# Reading the interface between a minibinder and a cupin domain

The starting design was a 71-residue helical minibinder set against a cupin type-2 domain-containing protein from Desulfobacteraceae bacterium 4484_190.2.

Target sequence: MSGFKVIKKKEARIFFEGKEMCREYVTTDKITFGTSRLFPGEEGAVDPGHSEAHEVFFVVRGKAVMTNENGLFVELEEGDALLVAENVPHKIINISSEITVLSWSCAPKP

Starting binder sequence: MKMTIAEQVKEYIKRAKAYMEKSKLAPKFKEAAKKLLSALEEIEKAGKDELTEEARKYFDELEDLVDEALR

Predicted structure:
Amino acid sequence: MSGFKVIKKKEARIFFEGKEMCREYVTTDKITFGTSRLFPGEEGAVDPGHSEAHEVFFVVRGKAVMTNENGLFVELEEGDALLVAENVPHKIINISSEITVLSWSCAPKP
Amino acid sequence: MKMTIAEQVKEYIKRAKAYMEKSKLAPKFKEAAKKLLSALEEIEKAGKDELTEEARKYFDELEDLVDEALR
């Protein structure tokens, strides 16, 4: 095979985590990748975290808060990345007046 | 019992409608939503928990309109 694989938007699997609308583009044993979208003021479901994976979020558009549901809140602006360590619960909240879009990736696949 | 994908997409349409009410794209949004809702009925009748190609087409069209309107 060519070693390059294009995954078109229409091929990504759609699923929801609370009000977070997700597109999953890549799921291999070594990595996942997808995007999430939230309307203004909406929030996703709590993700309990991953025992043997790191997760990276990148804010493509908008502004969000990530919270561990235990008093820690971090703000993320467009262009920011966030590394989430193993076993850290987290939830995304759109704090902007527009749609917030993030990408996410876990490595390895949890 | 967890919501099915069809139920989640129906809720998404309702939430999106509120943001589309004052948009010039509202007529196009309503048309896409009508087609999507019809496709979701077929998914429910078939007992499926994944979007069909037809439903996905209308969902993507609807989302593109929402994204443009809320940009």
């Amino acid at each position: 095979m060519s070693g390059f694989k294009v995954i078109k938007k229409k091929e990504a699997r759609i699923f929801f985590e609370g009000k977070e609308m997700c597109r999953e583009y890549v799921t291999t044993d070594k990595i996942t990748f997808g995007t999430s979208r939230l309307f203004p003021g909406e929030e996703g479901a709590v993700d309990p975290g991953h025992s043997e994976a790191h997760e990276v979020f990148f804010v493509v558009r908008g502004k969000a808060v990530m919270t561990n549901e235990n008093g820690l809140f971090v703000e993320l602006e467009e262009g920011d990345a966030l590394l989430v360590a193993e076993n850290v619960p987290h939830k995304i909240i759109n704090i902007s007046s527009e749609i917030t879009v993030l990408s996410w990736s876990c490595a390895p696949k949890p | 019992m967890k919501m099915t994908i069809a139920e989640q997409v129906k809720e998404y349409i309702k939430r999106a409608k509120a943001y589309m009410e004052k948009s010039k794209l509202a007529p196009k949004f309503k048309e896409a939503a009508k087609k999507l809702l019809s496709a979701l009925e077929e998914i429910e009748k078939a007992g499926k928990d994944e979007l069909t190609e037809e439903a996905r087409k209308y969902f993507d069209e609807l989302e593109d309109l929402v994204d443009e309107a809320l940009r």

The binder's helix 1 lay across target Phe16, Met21 and Phe39. Helix 3 covered target Ile14 and presented acidic side chains to target Lys9, Arg23, Arg37 and Arg61.

All structures and binding outcomes here were computed, and none was measured. Each step mutated the parent, the best design up to that point. Residues belong to the binder unless assigned to the target.

## 1. Gln8Met, Arg56Leu, Asp67Trp

Gln8 touched target Phe16, Arg56 hydrogen-bonded to the backbone of target Lys9, Lys10 and Ala12, and Asp67 formed salt bridges with target Arg37 and Arg61. Predicted affinity fell sharply, and the parent stayed. Met8 kept its contact, but Leu56 and Trp67 offered only packing, probably a poor exchange for hydrogen bonds and paired charges.

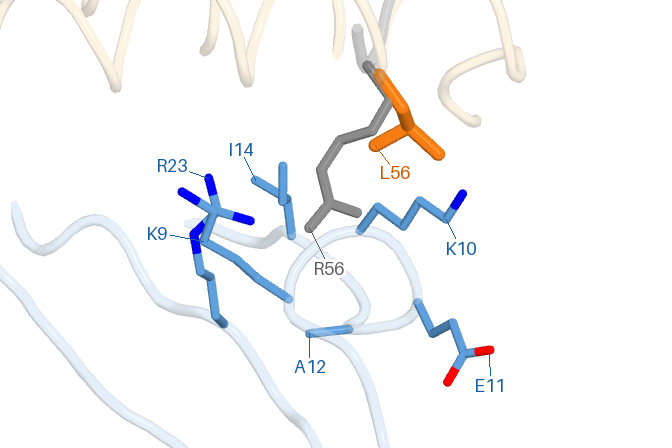
Arg56Leu near target Lys9, Lys10 and Ala12, with the old side chain gray, the new one orange and target residues blue. Each close-up shows one of several predicted models, with close polar atoms joined by dashes; the text counts only contacts that most of the models share.

## 2. Tyr19Val, Arg56Trp, Arg71Asp

Tyr19 rested on target Phe39 and hydrogen-bonded to the backbone of target Pro40. Arg56 held the target backbone, and Arg71 sat near the like-charged target Arg61. The variant was predicted to bind worse and was dropped. Val19 and Trp56 still packed but lost their backbone bonds, a plausible cause, while Asp71 found no steady partner.

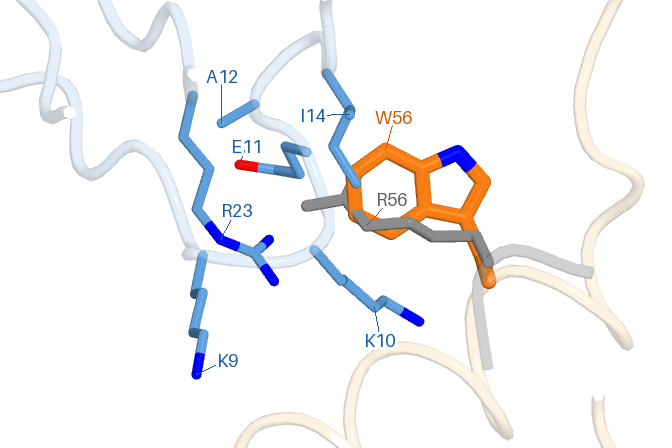
Arg56Trp beside target Lys10, Ala12 and Ile14.

## 3. Ile5Leu, Glu11Lys

Ile5 touched target Phe16, whereas Glu11 had no steady contact. Predicted affinity was essentially unchanged, so the parent remained. Leu5 made the same contact, and the charge reversal at position 11 apparently lay too far out to matter.

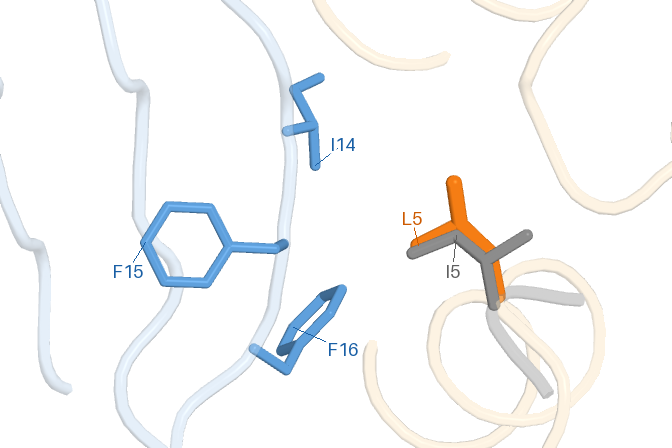
Ile5Leu near target Ile14 and Phe16.

## 4. Ala16Asp, Arg71Asn

Ala16 sat against target Phe39, and Arg71 near target Arg61. The pair was predicted to weaken binding and was discarded. Asn71 made no steady contact, and Asp16 put a charge against the aromatic ring. The cost of stripping water from that carboxylate may have contributed.

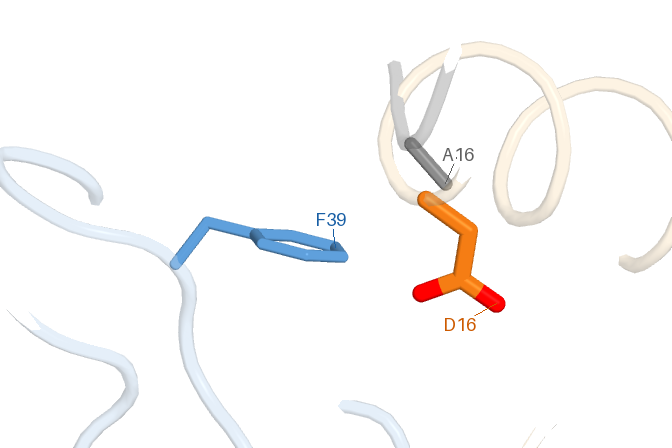
Ala16Asp against target Phe39.

## 5. Gln8Glu, Arg15Phe

Gln8 lay on target Phe16. Arg15 formed a salt bridge with target Glu42 and a hydrogen bond to the backbone of target Lys19. Predicted affinity fell, leaving the parent in place. Both replacements still packed, but Phe15 could make neither polar interaction, which was the likeliest loss.

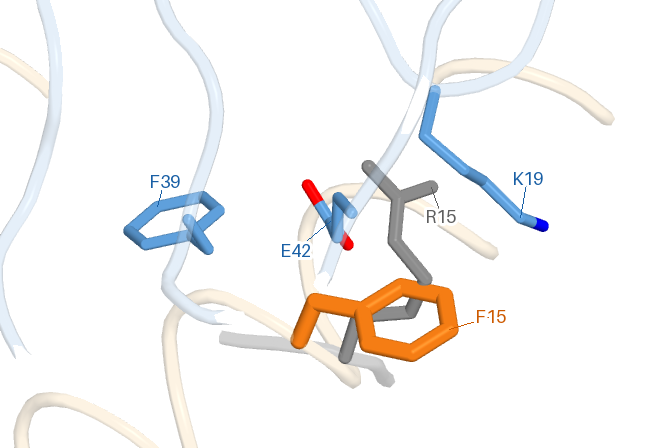
Arg15Phe among target Lys19, Phe39 and Glu42.

## 6. Ala16Val, Phe59Trp

Ala16 touched target Phe39, and Phe59 covered target Ile14, Phe16 and Met21. The variant was predicted to bind about equally well and was not adopted. Both larger side chains kept the same partners, suggesting some room for hydrophobic bulk.

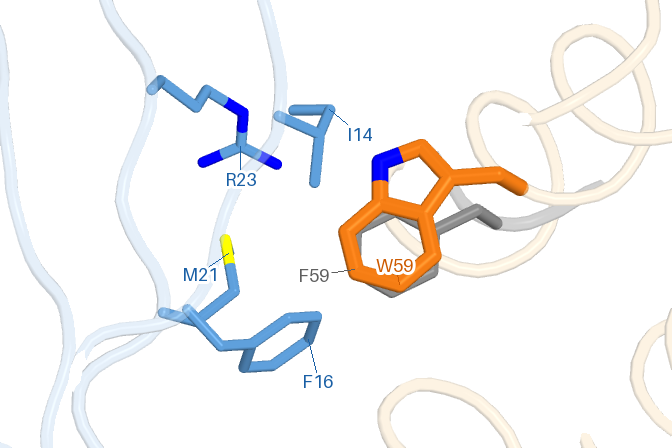
Phe59Trp over target Ile14, Phe16 and Met21.

## 7. Ala16Leu, Arg56Ala

Ala16 faced target Phe39, while Arg56 bonded to the target backbone and leaned on target Lys10 and Ile14. This combination was predicted to bind worse, and the parent stood. Leu16 still reached the ring, but Ala56 touched nothing steadily, again pointing to the arginine's value.

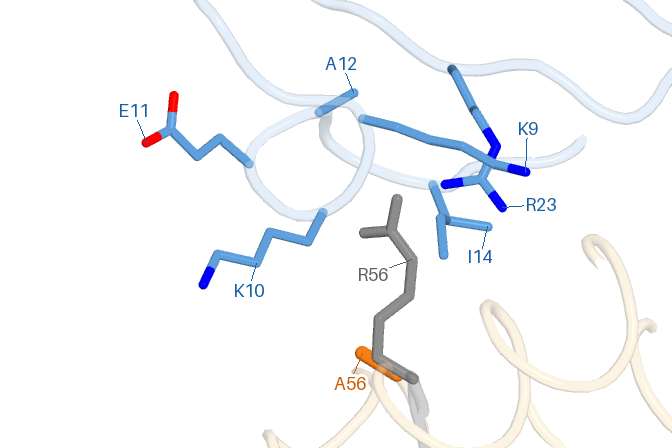
Arg56Ala near target Lys9, Lys10, Ala12 and Ile14.

## 8. Tyr12Trp, Tyr19Lys

Tyr12 spanned target Phe16, Met21 and Phe39, and Tyr19 met target Phe39 and Pro40. Predicted affinity rose, and this became the parent. Trp12 contacted both phenylalanines. Lys19 preserved the bond to the backbone of target Pro40 and also reached target Glu42. A broader ring and a positive charge near that acid may both have helped.

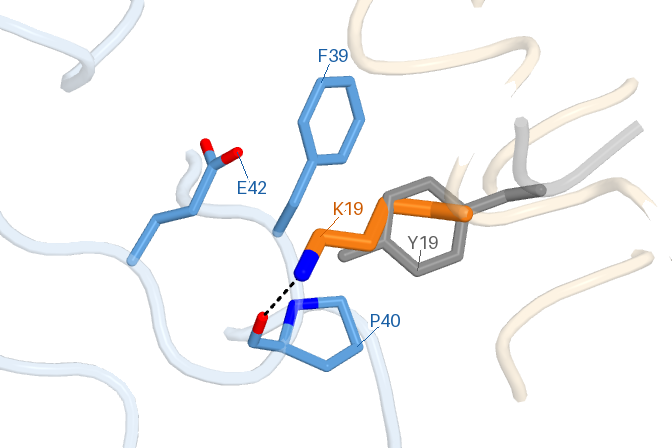
Tyr19Lys beside target Phe39, Pro40 and Glu42.

## 9. Asp60Glu, Glu63Asp

Asp60 paired with target Arg23, and Glu63 with target Lys9, Arg23 and Arg37. The exchange was predicted to strengthen binding and was carried forward. The longer Glu60 bridged target Lys9 and Arg23, Asp63 kept both arginines, and Asp67 regained a bridge to target Arg61. With net charge unchanged, better placement of the carboxylates was the likely reason.

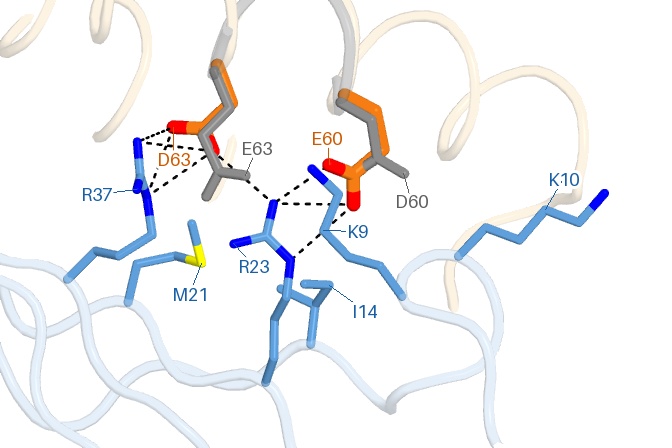
Asp60Glu and Glu63Asp facing target Lys9, Arg23 and Arg37.

## 10. Trp12Tyr, Arg71Gln

Trp12 lay on target Phe16 and Phe39, and Arg71 remained near target Arg61. The variant was predicted to bind worse and was set aside. Tyr12 regained target Met21 and Gln71 touched target Arg61, so the contacts gave little explanation. The result was consistent with a preference for tryptophan, without isolating it.

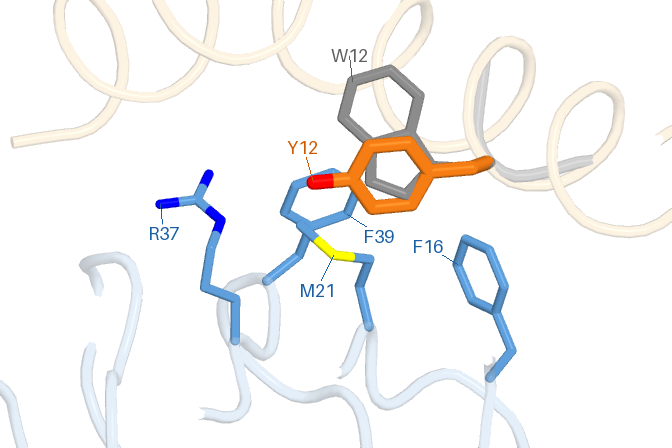
Trp12Tyr among target Phe16, Met21 and Phe39.

## 11. Arg15Lys, Leu70Ala

Arg15 linked target Glu42 with the backbone of target Lys19, and Leu70 nestled against target Pro40 and Ile99. Predicted affinity dropped steeply, so the parent was retained. Lys15 kept the salt bridge but lost the backbone bond, and Ala70 lost its packing. Either loss could have been responsible.

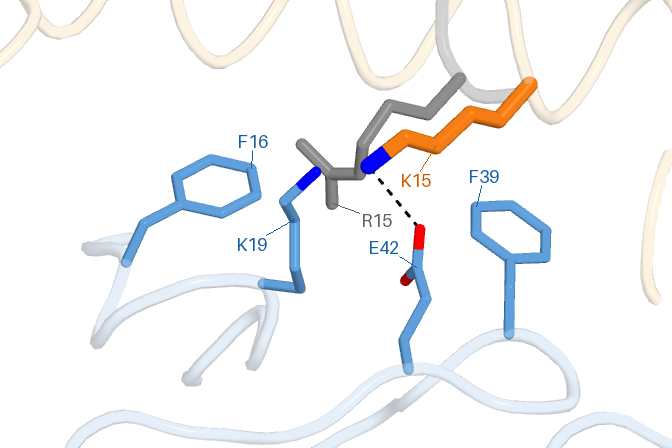
Arg15Lys near target Lys19, Phe39 and Glu42.

## 12. Glu60Arg, Leu70Phe

Glu60 bridged target Lys9 and Arg23, while Leu70 touched target Pro40 and Ile99. These mutations were predicted to weaken binding and were not kept. Phe70 held the same partners, but Arg60 lost its bridges and neighboring Arg56 lost part of its hold on the target backbone. A positive charge facing this basic patch was the likelier problem.

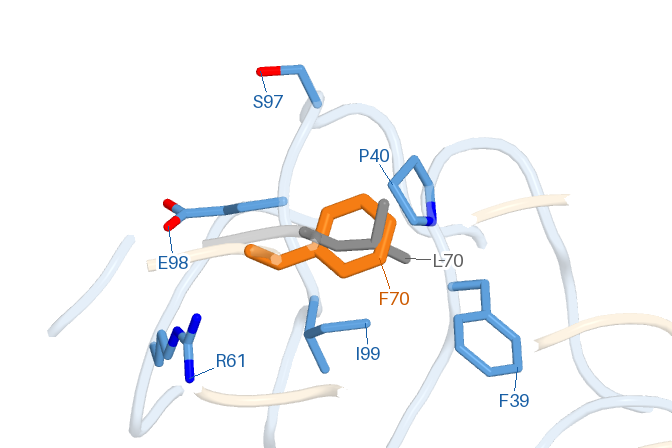
Leu70Phe near target Pro40, Arg61 and Ile99.

## 13. Arg15Glu, Ala16Gln

Arg15 engaged target Lys19 and Glu42, and Ala16 rested on target Phe39. The variant was predicted to bind far worse, and the parent stayed. Glu15 paired with target Lys19 but lost the backbone bond and brought a like charge near target Glu42. Gln16 only grazed target Phe39, and Trp12 lost that ring, suggesting a wider disturbance along helix 1.

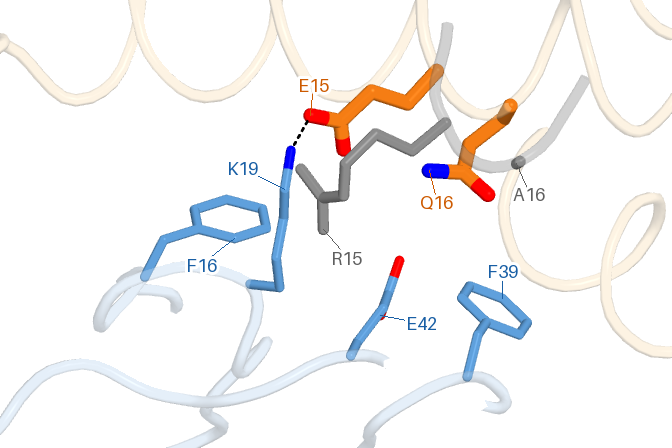
Arg15Glu and Ala16Gln near target Lys19, Phe39 and Glu42.

## 14. Arg56Gln, Phe59Ser

Arg56 gripped the target backbone, and Phe59 covered target Ile14 and Met21. Predicted affinity fell, and the variant was dropped. Gln56 still bonded to the backbone, now at target Lys10, Ala12 and Ile14, but Ser59 scarcely reached the surface and Glu60 lost its salt bridges. Backbone bonds alone apparently could not offset those losses.

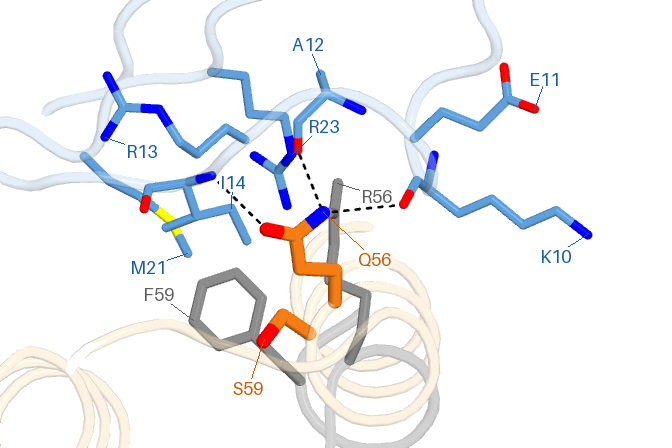
Arg56Gln and Phe59Ser near target Lys10, Ala12, Ile14 and Met21.

## 15. Ile5Val, Gln8Met

Ile5 touched target Ile14 and Phe16, and Gln8 touched target Phe16. Predicted binding held about level, and the parent remained. Val5 largely withdrew, while Met8 stayed on the ring and Val9 joined it, perhaps compensating. This made Gln8Met an unlikely cause of the fall in step 1.

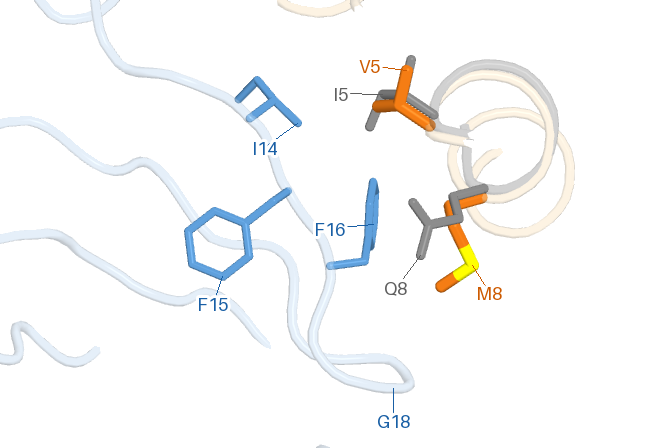
Ile5Val and Gln8Met near target Ile14 and Phe16.

## 16. Asp67Glu, Arg71Trp

Asp67 paired with target Arg37 and Arg61, with Arg71 close to the latter. The variant was predicted to bind worse and was discarded. Glu67 kept both bridges and Trp71 lay against target Arg61, so the contacts left the decline largely unexplained.

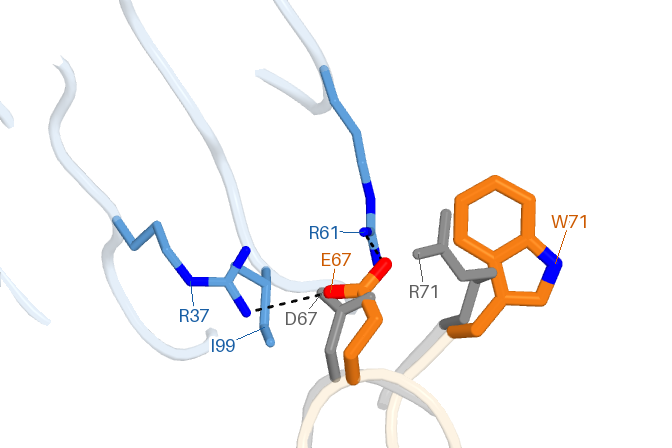
Asp67Glu and Arg71Trp near target Arg37, Arg61 and Ile99.

## 17. Ile5Phe, Lys24Pro, Glu53Asp

Ile5 contacted target Ile14 and Phe16. Lys24, in a loop, and Glu53, in helix 3, had no steady target contacts. Together the mutations were predicted to strengthen binding, and they were kept. Phe5 met target Phe16, as Val9 and Phe59 now did too, and Trp12 reached target Met21. A tighter hydrophobic cluster may explain the gain, although Pro24 and Asp53, still without contacts, could have influenced the binder's shape.

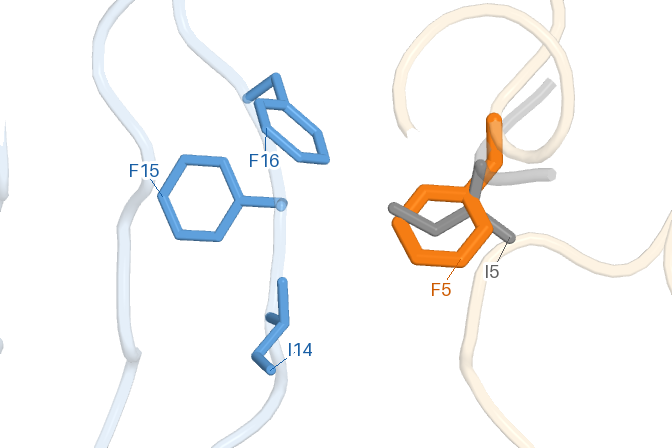
Ile5Phe near target Ile14 and Phe16.

## What the target favors

The best design came from step 17, combined the mutations of steps 8, 9 and 17, and was predicted to bind far better than the start.

Final binder sequence: MKMTFAEQVKEWIKRAKAKMEKSPLAPKFKEAAKKLLSALEEIEKAGKDELTDEARKYFEELDDLVDEALR

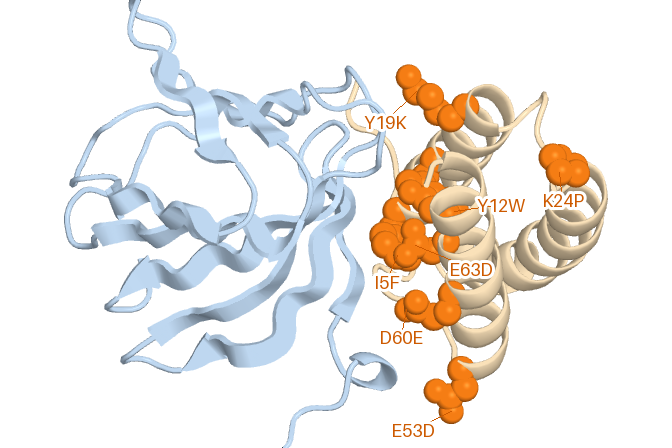
The final complex, with the target pale blue, the binder pale orange and side chains that differ from the start as orange spheres.

The predictions favored a hydrophobic core over target Ile14, Phe16, Met21 and Phe39, built from aromatic residues at binder positions 5, 12 and 59. A small nonpolar residue suited position 16, and Leu70 covered target Pro40 and Ile99.

Around that core, they favored side chains able to hydrogen-bond to the target backbone: Arg15, Lys19 and Arg56, with Arg15 also pairing with target Glu42. The basic patch of target Lys9, Arg23, Arg37 and Arg61 was best matched by Glu60, Asp63 and Asp67, where side-chain length appeared to matter as well as charge.

The predictions argued against trading these polar anchors for hydrophobic bulk, reversing the charge at 15 or 60, placing polar groups at 16, or shrinking 59 or 70. Every variant that replaced Arg71 was also predicted to bind worse, despite the like charge beside it. Because mutations always came in groups, each of these preferences remains an inference.